# Substitutions in a nanobody against a cysteine hydrolase family protein

The target was a cysteine hydrolase family protein from Actinomycetes.

Target sequence: MGYRIDGIDPRCAALLVIDMQNDFLLEGAPLEVAQGRAMMPVVNGAIAAARASGMPVLFTRHAHNRDGTDMGMFARIYPAVAERTALIDGTPGTELYADLDRSPEEPVLAKTRYSAFHGTDLRDRLAGVRTLVLCGVTTEDCVQATARDAMFLDFEVLVLSDAAATYDHPDAGQGGMSADEVHAATLVVLAQSTADVRTAEEFARLCGGVVGEPVVLGE

Starting nanobody, numbered sequentially along the chain: QVQLVESGGGLVQAGGSLRLSCAASGFTFSNPVIWWYRQAPGKEREWVAAIYVAEDRTWYADSVKGRFTISRDNAKNTVYLQMNSLKPEDTAVYYCNVHIKSDSPFATSYWGQGTQVTVSA

Predicted starting complex, target first:
């Protein structure tokens, strides 16, 4: 049950680093994911492994227009978005966290929904990619939604279990769950139906020894 | 009881300077980011500057960069916005803002009452 990716050809793969932004990662941020900050060395390790194998690295940032025209239901779900104090383009909140090891040549894709595919050109940018590797925040929202969409588009999907994170979910009528419990449950569901789930170290070993020309991401 | 009190606003001629203060009380060291926003009549509230006090990092909107400076005095639990080379388009009510983690997964946003800055030509 589930599946395992036999190996990764870096020439046909990409690493997508999802929403590692100040509004999720700064201490005291409106949408703080403290475990996302704590896992930064693991995320940076995955980025280094991707680069060493010649695999392209892409980043996403979740960002809404100040005028509110692209918020949709997020304005009803997230008071800080509606109030324009979180995830608003042109503010420090939408910038990538300073410790994130991004090269200026590595593209950053803006998105307004959980899935990095929704309303973006990500599919075009991934022309020629067979395997999509995912890390970032949050496990159950942006990472899971992106994983599902990628699988629907026939990508092999690899989710990095120690390079994804979430926050505590208090009782909203169905009981509460800790960040660790939400994370684990999400990964169990993904491993059954959507993705291979591996650590960043396992990912690095799957890429080991192969040095090739990077996949040229779409125009 | 989280409270933010802005002060230091007033009427000033273009090219002049003002120093705004945001005095904070009622929360612990768990909130290292303090934001300044402004709102002109009939316009959306817009972000101006921010300070991440835990790492002494600052940010500025493009419209104020080089003219405004945010700083802090942790002993007084106060953040300052020094506004130099003021322009008529800086006329607005200025607010400070913090987010304090609560029982929900998302922080609660707290605002001061605001202080009026009016820049005459």
């Amino acid at each position: 049950m589930g599946y395992r990716i036999d190996g990764i050809d870096p020439r046909c793969a990409a690493l997508l680093v999802i929403d590692m932004q100040n509004d999720f990662l700064l201490e005291g941020a409106p949408l703080e994911v403290a475990q996302g900050r704590a896992m930064m060395p693991v995320v940076n390790g995955a980025i280094a492994a991707a680069r060493a194998s010649g695999m392209p690295v892409l980043f996403t940032r979740h960002a809404h227009n100040r005028d509110g025209t692209d918020m949709g239901m997020f304005a009803r779900i997230y008071p800080a978005v509606a109030e324009r104090t979180a995830l608003i383009d042109g503010t420090p909140g939408t910038e990538l966290y300073a410790d994130l090891d991004r090269s200026p040549e590595e593209p950053v894709l803006a998105k307004t929904r959980y899935s990095a595919f929704h309303g973006t050109d990500l599919r075009d940018r991934l022309a020629g990619v067979r395997t999509l590797v995912l890390c970032g925040v949050t496990t159950e929202d942006c990472v899971q939604a992106t994983a599902r969409d990628a699988m629907f588009l026939d990508f092999e999907v690899l989710v990095l279990s120690d390079a994804a994170a979430t926050y505590d979910h208090p009782d909203a009528g169905q009981g509460g769950m800790s960040a660790d419990e939400v994370h684990a449950a999400t990964l169990v569901v993904l491993a059954q139906s959507t993705a291979d789930v591996r650590t960043a170290e396992e990912f690095a070993r799957l890429c080991g020894g192969v040095v090739g020309e990077p996949v040229v991401l779409g125009e | 009881q989280v409270q933010l009190v802005e002060s230091g606003g007033g009427l000033v001629q273009a090219g002049g300077s003002l120093r705004l203060s945001c005095a904070a009380s009622g929360f612990t060291f768990s909130n290292p980011v303090i934001w300044w926003y402004r709102q002109a009549p009939g316009k959306e509230r817009e972000w101006v500057a921010a300070i991440y006090v835990a790492e002494d990092r600052t940010w500025y909107a493009d419209s104020v960069k080089g003219r405004f400076t945010i700083s802090r005095d942790n002993a007084k639990n106060t953040v300052y916005l020094q506004m130099n080379s003021l322009k008529p388009e800086d006329t607005a009510v200025y607010y400070c803002n913090v987010h304090i983690k609560s029982d929900s997964p998302f922080a609660t946003s707290y605002w001061g009452q605001g202080t009026q800055v009016t820049v005459s030509a």

All structures and binding effects described here were predicted by computation, not measured in a laboratory.

## 1. p.Arg57Tyr

The first candidate replaced the binder's CDR2 residue Arg57, which grazed target Ala98. Predicted affinity was down from the baseline, the starting design. Tyrosine was just as peripheral, while binder Pro32 lost its packing on target Glu27 and Gly28, a possible indirect cost.

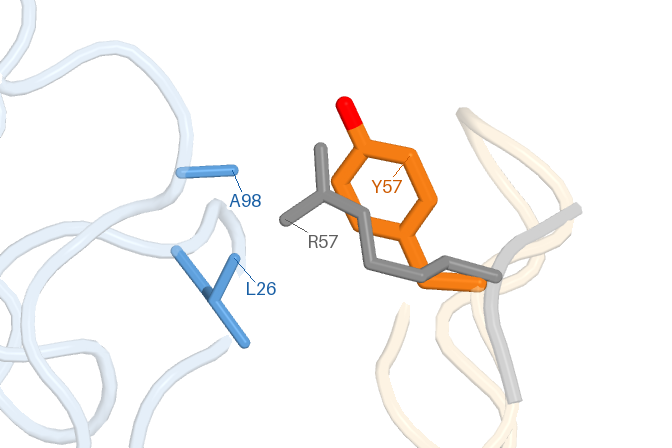
The p.Arg57Tyr site with target Leu26 and Ala98, showing the old side chain in gray, the new one in orange and target residues in blue. Throughout, dashed lines are the polar contacts of just the one model drawn; the text counts only contacts that most of the models share.

## 2. p.Asn31Thr and p.Pro32Tyr

In CDR1, Asn31 brushed target Gly28, and Pro32 rested against target Glu27 and Gly28. With both substitutions, the modelled association deteriorated sharply. Neither new residue kept a steady contact, and binder Val33 and Tyr52 lost contacts with the same target loop. Proline's rigid ring may have helped shape CDR1.

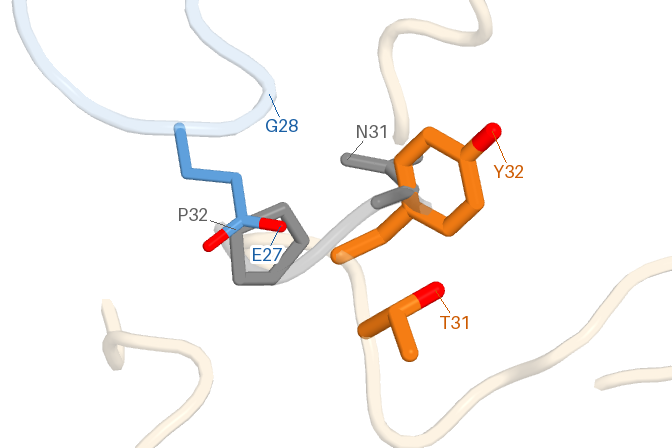
p.Asn31Thr and p.Pro32Tyr with target Glu27 and Gly28.

## 3. p.Pro32Tyr and p.Ala107Gly

The Pro32 substitution was paired with one at CDR3's Ala107, which packed on target Pro30 and shared a backbone hydrogen bond with it. By the model's reckoning, this was a much weaker binder than the baseline. No reliable pose emerged. Glycine may have loosened CDR3, though the recurring Tyr32 was also a suspect.

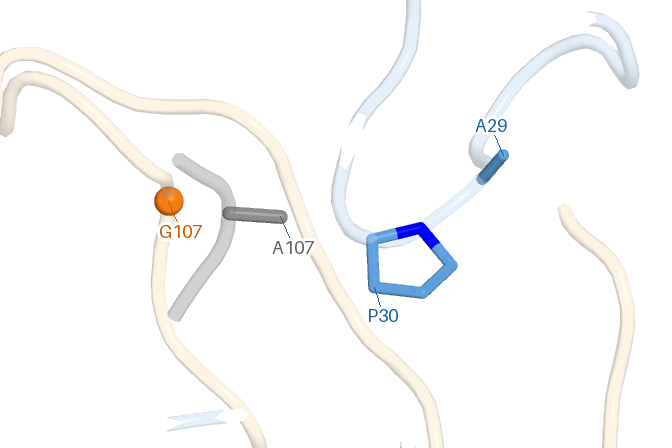
p.Ala107Gly, overlaid on the baseline pose, with target Ala29 and Pro30.

## 4. p.Ile34Met

Ile34 in CDR1 had no steady target contact. The candidate's predicted binding was about as strong as the baseline's. Methionine also stayed clear of the target, and binder Pro32 slipped off target Gly28 at no evident cost.

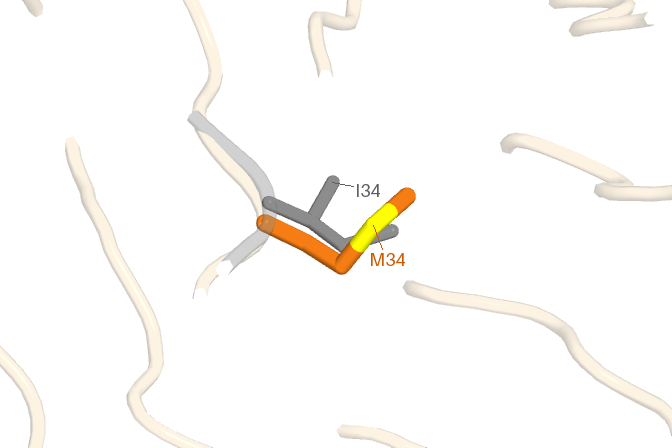
p.Ile34Met, with no target residue near enough to draw.

## 5. p.His99Asn and p.Asp103Gly

In CDR3, His99 lay against target Pro30 and Thr85, while Asp103 skimmed target Pro170. The computed complex was less favorable than the baseline. Asn99 kept only Pro30, Gly103 remained marginal, and binder Lys101 gained a hydrogen bond to the target's Glu32 backbone. Lost Thr85 packing or a more flexible loop could have been responsible.

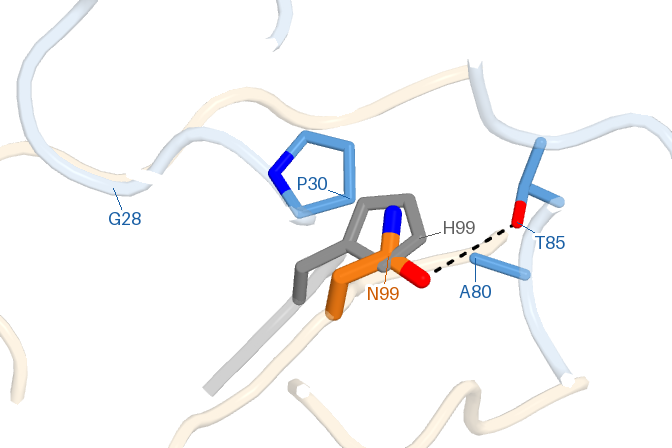
p.His99Asn with target Gly28, Pro30, Ala80 and Thr85.

## 6. p.Trp35Ser and p.Trp59Met

Both tryptophans, in CDR1 and CDR2 respectively, packed on target Pro92. Trp59 also covered target Leu26 and hydrogen-bonded to target Glu95. Predicted affinity was far down. Ser35 made no steady contact, and Met59 retained only Pro92. New contacts elsewhere apparently could not replace two broad aromatic surfaces.

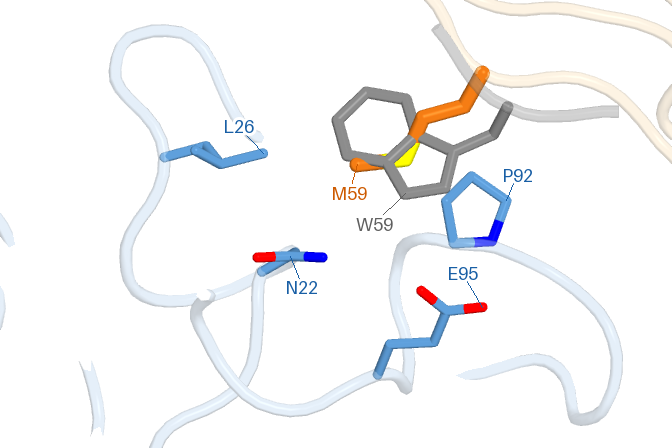
p.Trp59Met with target Asn22, Leu26, Pro92 and Glu95.

## 7. p.Ser102Glu

Ser102 in CDR3 had no stable partner on the target. With glutamate there, the modelled association seemed to hold. Glu102 found no partner either. The hydrogen bond from binder Lys101 to the target's Glu32 backbone reappeared, without evident benefit.

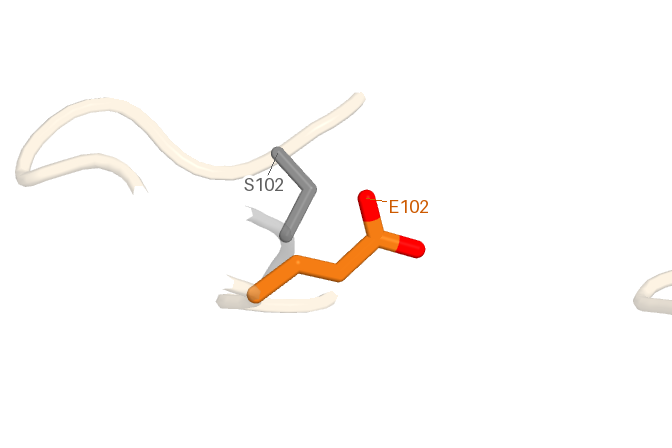
p.Ser102Glu, with no target residue within drawing range.

## 8. p.Phe106Tyr and p.Ser109Asn

In CDR3, Phe106 nestled against target Leu31, Tyr78 and Tyr167, and Ser109 hydrogen-bonded to target Glu83. The model rated this candidate about as good a binder as the baseline. Tyr106 packed on target Tyr78 and Pro79 and hydrogen-bonded to the Ile77 backbone, while Asn109 bonded to target Glu83 and Thr85. Polar gains may have offset lost hydrophobic packing.

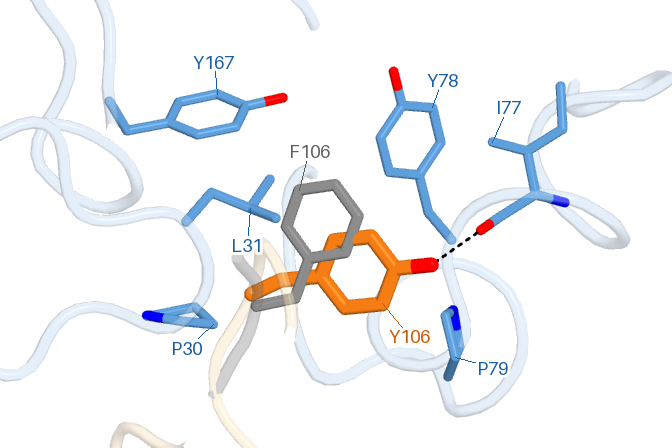
p.Phe106Tyr with target Leu31, Ile77, Tyr78, Pro79 and Tyr167.

## 9. p.Ser104Leu

CDR3's Ser104 only grazed target Pro170. Predicted binding remained about as strong as in the baseline. Leucine reached no further, so it probably buried little extra surface. Binder His99 and Pro105 lost packing on target Thr85 and Tyr167, respectively.

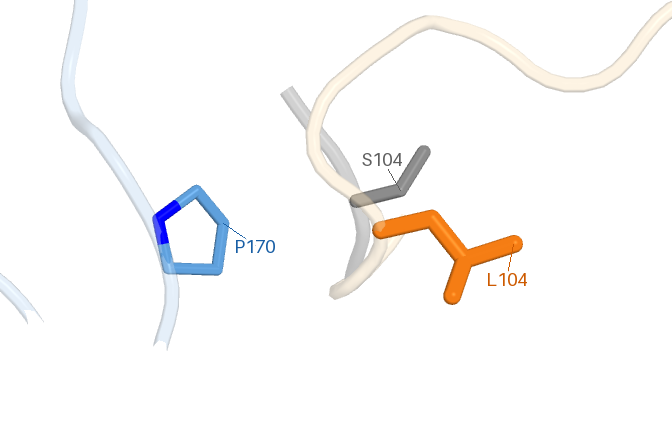
p.Ser104Leu with target Pro170.

## 10. p.His99Asn and p.Ser102Glu

Two earlier substitutions were combined, replacing His99, which lay on target Pro30 and Thr85, and the contact-free Ser102. In the modelled complex, this candidate bound more favorably, and it became the baseline with both substitutions.

Asn99 kept Pro30 and hydrogen-bonded to Thr85, while Glu102 remained unengaged. Binder Ser109 also bonded to Thr85 and packed on target Glu83, and the Lys101 bond returned. The polar network around Thr85 plausibly helped. However, Glu102 alone had been neutral and Asn99 had fared worse alongside Gly103, so the benefit seemed to depend on context.

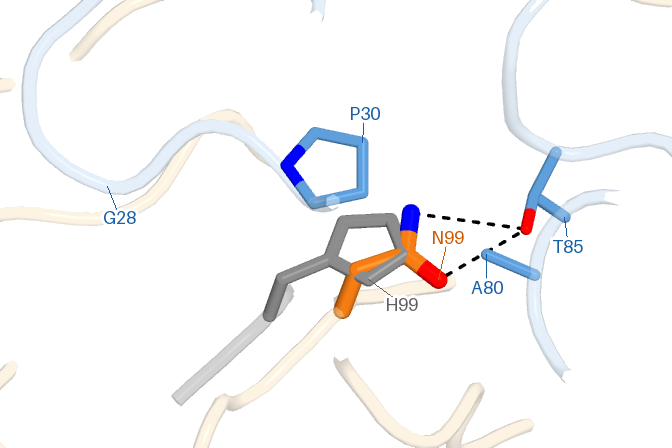
p.His99Asn with target Gly28, Pro30, Ala80 and Thr85.

## 11. p.Asn97Met

At the base of CDR3, Asn97 packed against target Thr85. Predicted affinity was up, and Met97 was carried into the baseline. The contact partner was unchanged, but a flexible, nonpolar side chain may have fitted threonine's methyl group better than an amide did.

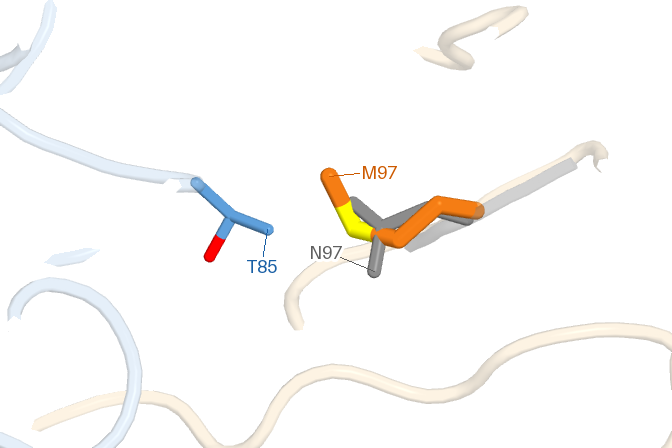
p.Asn97Met with target Thr85.

## 12. p.Ala54Arg and p.Lys101Ile

Ala54 in CDR2 brushed target Glu27, and Lys101 in CDR3 hydrogen-bonded to the target's Glu32 backbone. With both replaced, the computed association seemed unchanged. Arg54 formed a salt bridge with Glu27, whereas Ile101 lost the hydrogen bond and only skimmed the target. The effects may have cancelled, or both may have been small.

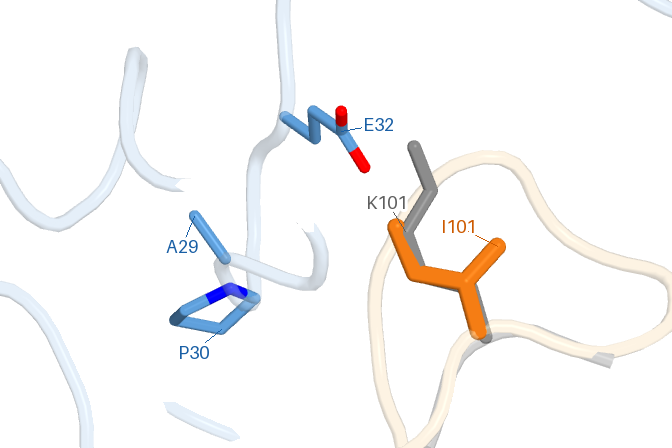
p.Lys101Ile with target Ala29, Pro30 and Glu32.

## 13. p.Tyr52Leu and p.Ser109Thr

Tyr52 in CDR2 packed on target Leu26 and Glu27 and hydrogen-bonded to the latter's backbone. Ser109 touched target Glu83 and bonded to Thr85. The model judged this candidate a weaker binder than the baseline. Leu52 kept only glancing contacts, while Thr109 preserved serine's and added packing on Thr85. Either the lost contacts or threonine's extra bulk could have mattered.

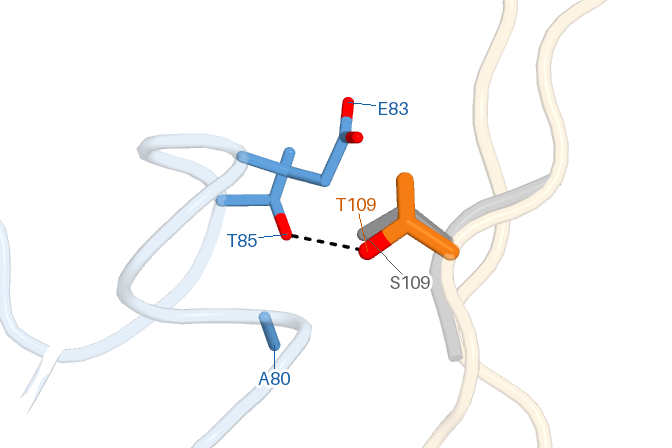
p.Ser109Thr with target Ala80, Glu83 and Thr85.

## 14. p.Asn31Thr and p.Tyr52Ser

Asn31 now rested on target Glu27, beside Tyr52 with its packing and backbone hydrogen bond. Predicted binding was stronger than in the baseline, and both substitutions were kept.

Thr31 touched the target only lightly, and Ser52 had no steady contact. Instead, binder Trp35 gained packing on target Thr91, framework Trp47 bonded to the target's Gly90 backbone, and binder Ala54 settled on Glu27. Serine, smaller than tyrosine or leucine, may have let the binder reseat, although neither substitution was tested alone.

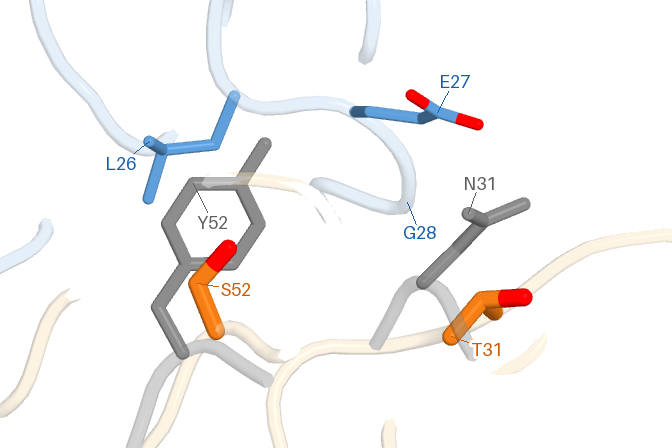
p.Asn31Thr and p.Tyr52Ser with target Leu26, Glu27 and Gly28.

## 15. p.Trp35Tyr and p.Lys101Asp

Trp35 covered target Thr91 and Pro92, and Lys101 bonded to the target's Glu32 backbone. In the computed complex, this candidate bound far less favorably than the baseline. Tyr35 made only faint contacts, Asp101 had no steady one, and binder Trp47 lost its hydrogen bond, although binder Arg57 gained a salt bridge with target Asp99. The smaller ring may have underfilled its site, and aspartate may have been repelled by Glu32.

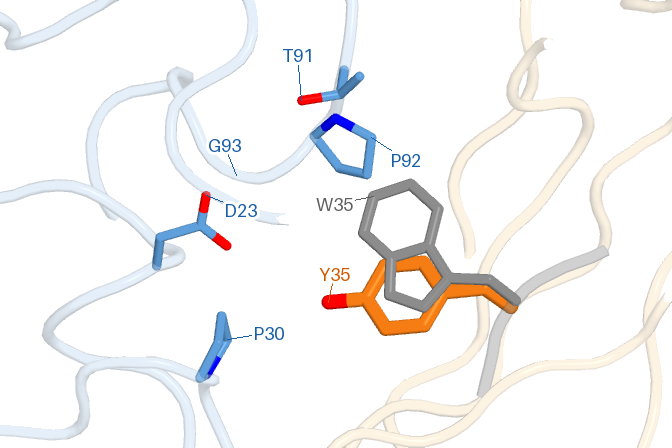
p.Trp35Tyr with target Asp23, Pro30, Thr91, Pro92 and Gly93.

## 16. p.Asn99Arg and p.Pro105Tyr

Asn99 packed on target Pro30 and bonded to both the side chain and backbone of Thr85. CDR3's Pro105 lay against target Tyr167 and Pro170. Predicted affinity fell steeply. Without a trustworthy pose, no new contacts could be assigned, but either larger side chain might have disrupted the loop's fit.

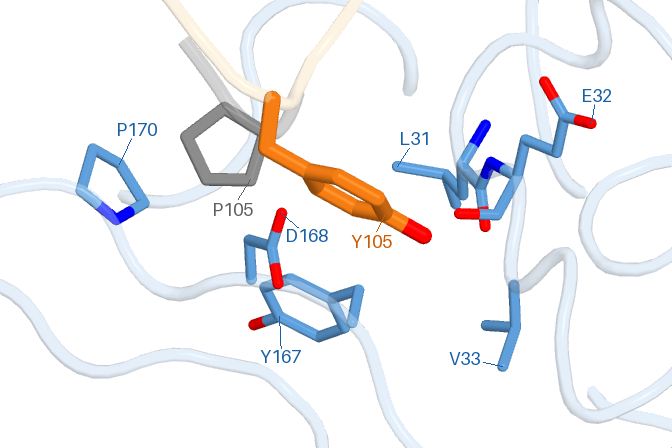
p.Pro105Tyr with target Leu31, Glu32, Tyr167, Asp168 and Pro170.

## 17. p.Ser109Arg

Ser109 packed on target Glu83 and hydrogen-bonded to Thr85. With arginine there, the modelled association deteriorated greatly. Arg109 formed a salt bridge with Glu83 and also packed on target Pro79, Ala80 and Thr85. Yet serine's hydrogen bond vanished, along with binder Trp35's packing on target Thr91 and the bonds from binder Trp47 and Asn99 to the target backbone. The long side chain probably pushed the binder out of position.

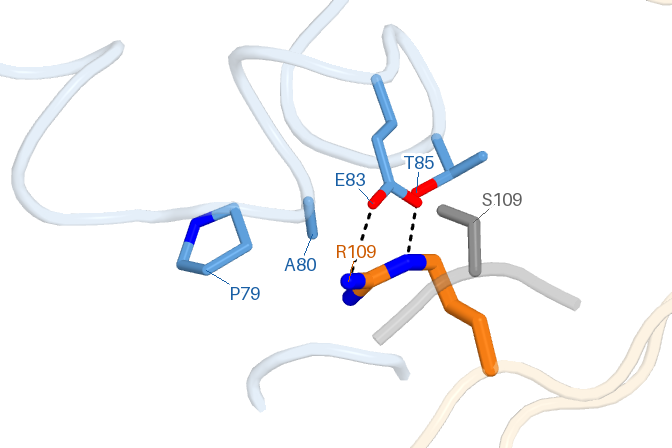
p.Ser109Arg with target Pro79, Ala80, Glu83 and Thr85.

## 18. p.Trp59Thr and p.Ser109Asn

Trp59 spanned target Leu26 and Pro92 and bonded to Glu95, while Ser109 engaged target Glu83 and Thr85. By the model's reckoning, this was a far weaker binder than the baseline. Its pose was too uncertain to interpret. Asn109 had been tolerated in candidate 8, so losing tryptophan was the likelier cause, though unproven.

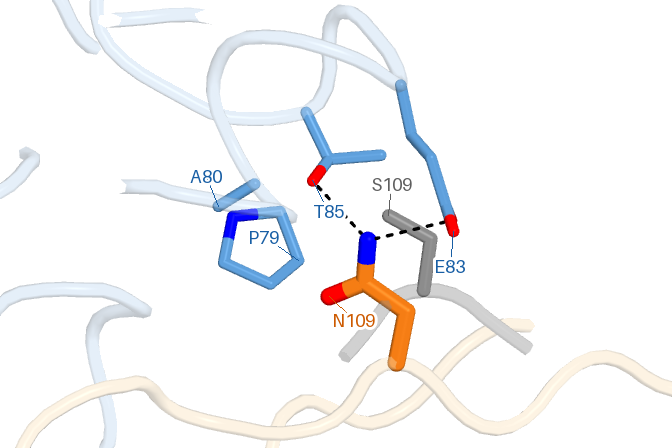
p.Ser109Asn with target Pro79, Ala80, Glu83 and Thr85.

## The resulting design and what the target favored

Candidate 14 was the best overall, carrying p.Asn31Thr, p.Tyr52Ser, p.Asn97Met, p.His99Asn and p.Ser102Glu. It was predicted to bind far better than the starting design, with a confidently modelled interface.

Final sequence: QVQLVESGGGLVQAGGSLRLSCAASGFTFSTPVIWWYRQAPGKEREWVAAISVAEDRTWYADSVKGRFTISRDNAKNTVYLQMNSLKPEDTAVYYCMVNIKEDSPFATSYWGQGTQVTVSA

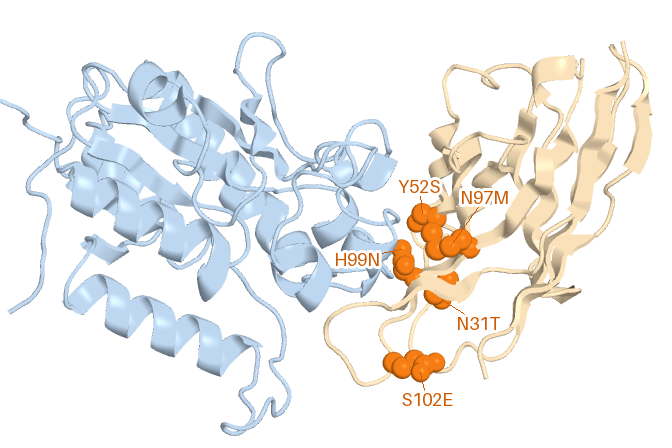
The final complex, with the target in pale blue, the binder in pale orange and side chains that differ from the start as orange spheres.

The predictions favored large aromatic residues around target Pro92, supplied by binder Trp35, Trp47 and Trp59. Around target Thr85, they favored nonpolar packing from binder Met97 and Trp111, with compact hydrogen-bonding side chains at 99 and 109. Binder Pro105, Phe106 and Ala107 provided mostly nonpolar cover for target Pro30, Leu31, Tyr78, Tyr167 and Pro170. Near target Leu26 and Glu27, the preferred combination was a small serine at binder position 52 with threonine at 31.

The predictions argued against arginine at 109 and, on evidence from paired substitutions only, against shrinking Trp35 or Trp59 or putting tyrosine in place of Pro32 or Pro105. No candidate that gained a salt bridge in these comparisons improved on its baseline, so the modelled fit of the whole interface appeared to matter more than any added charge pair.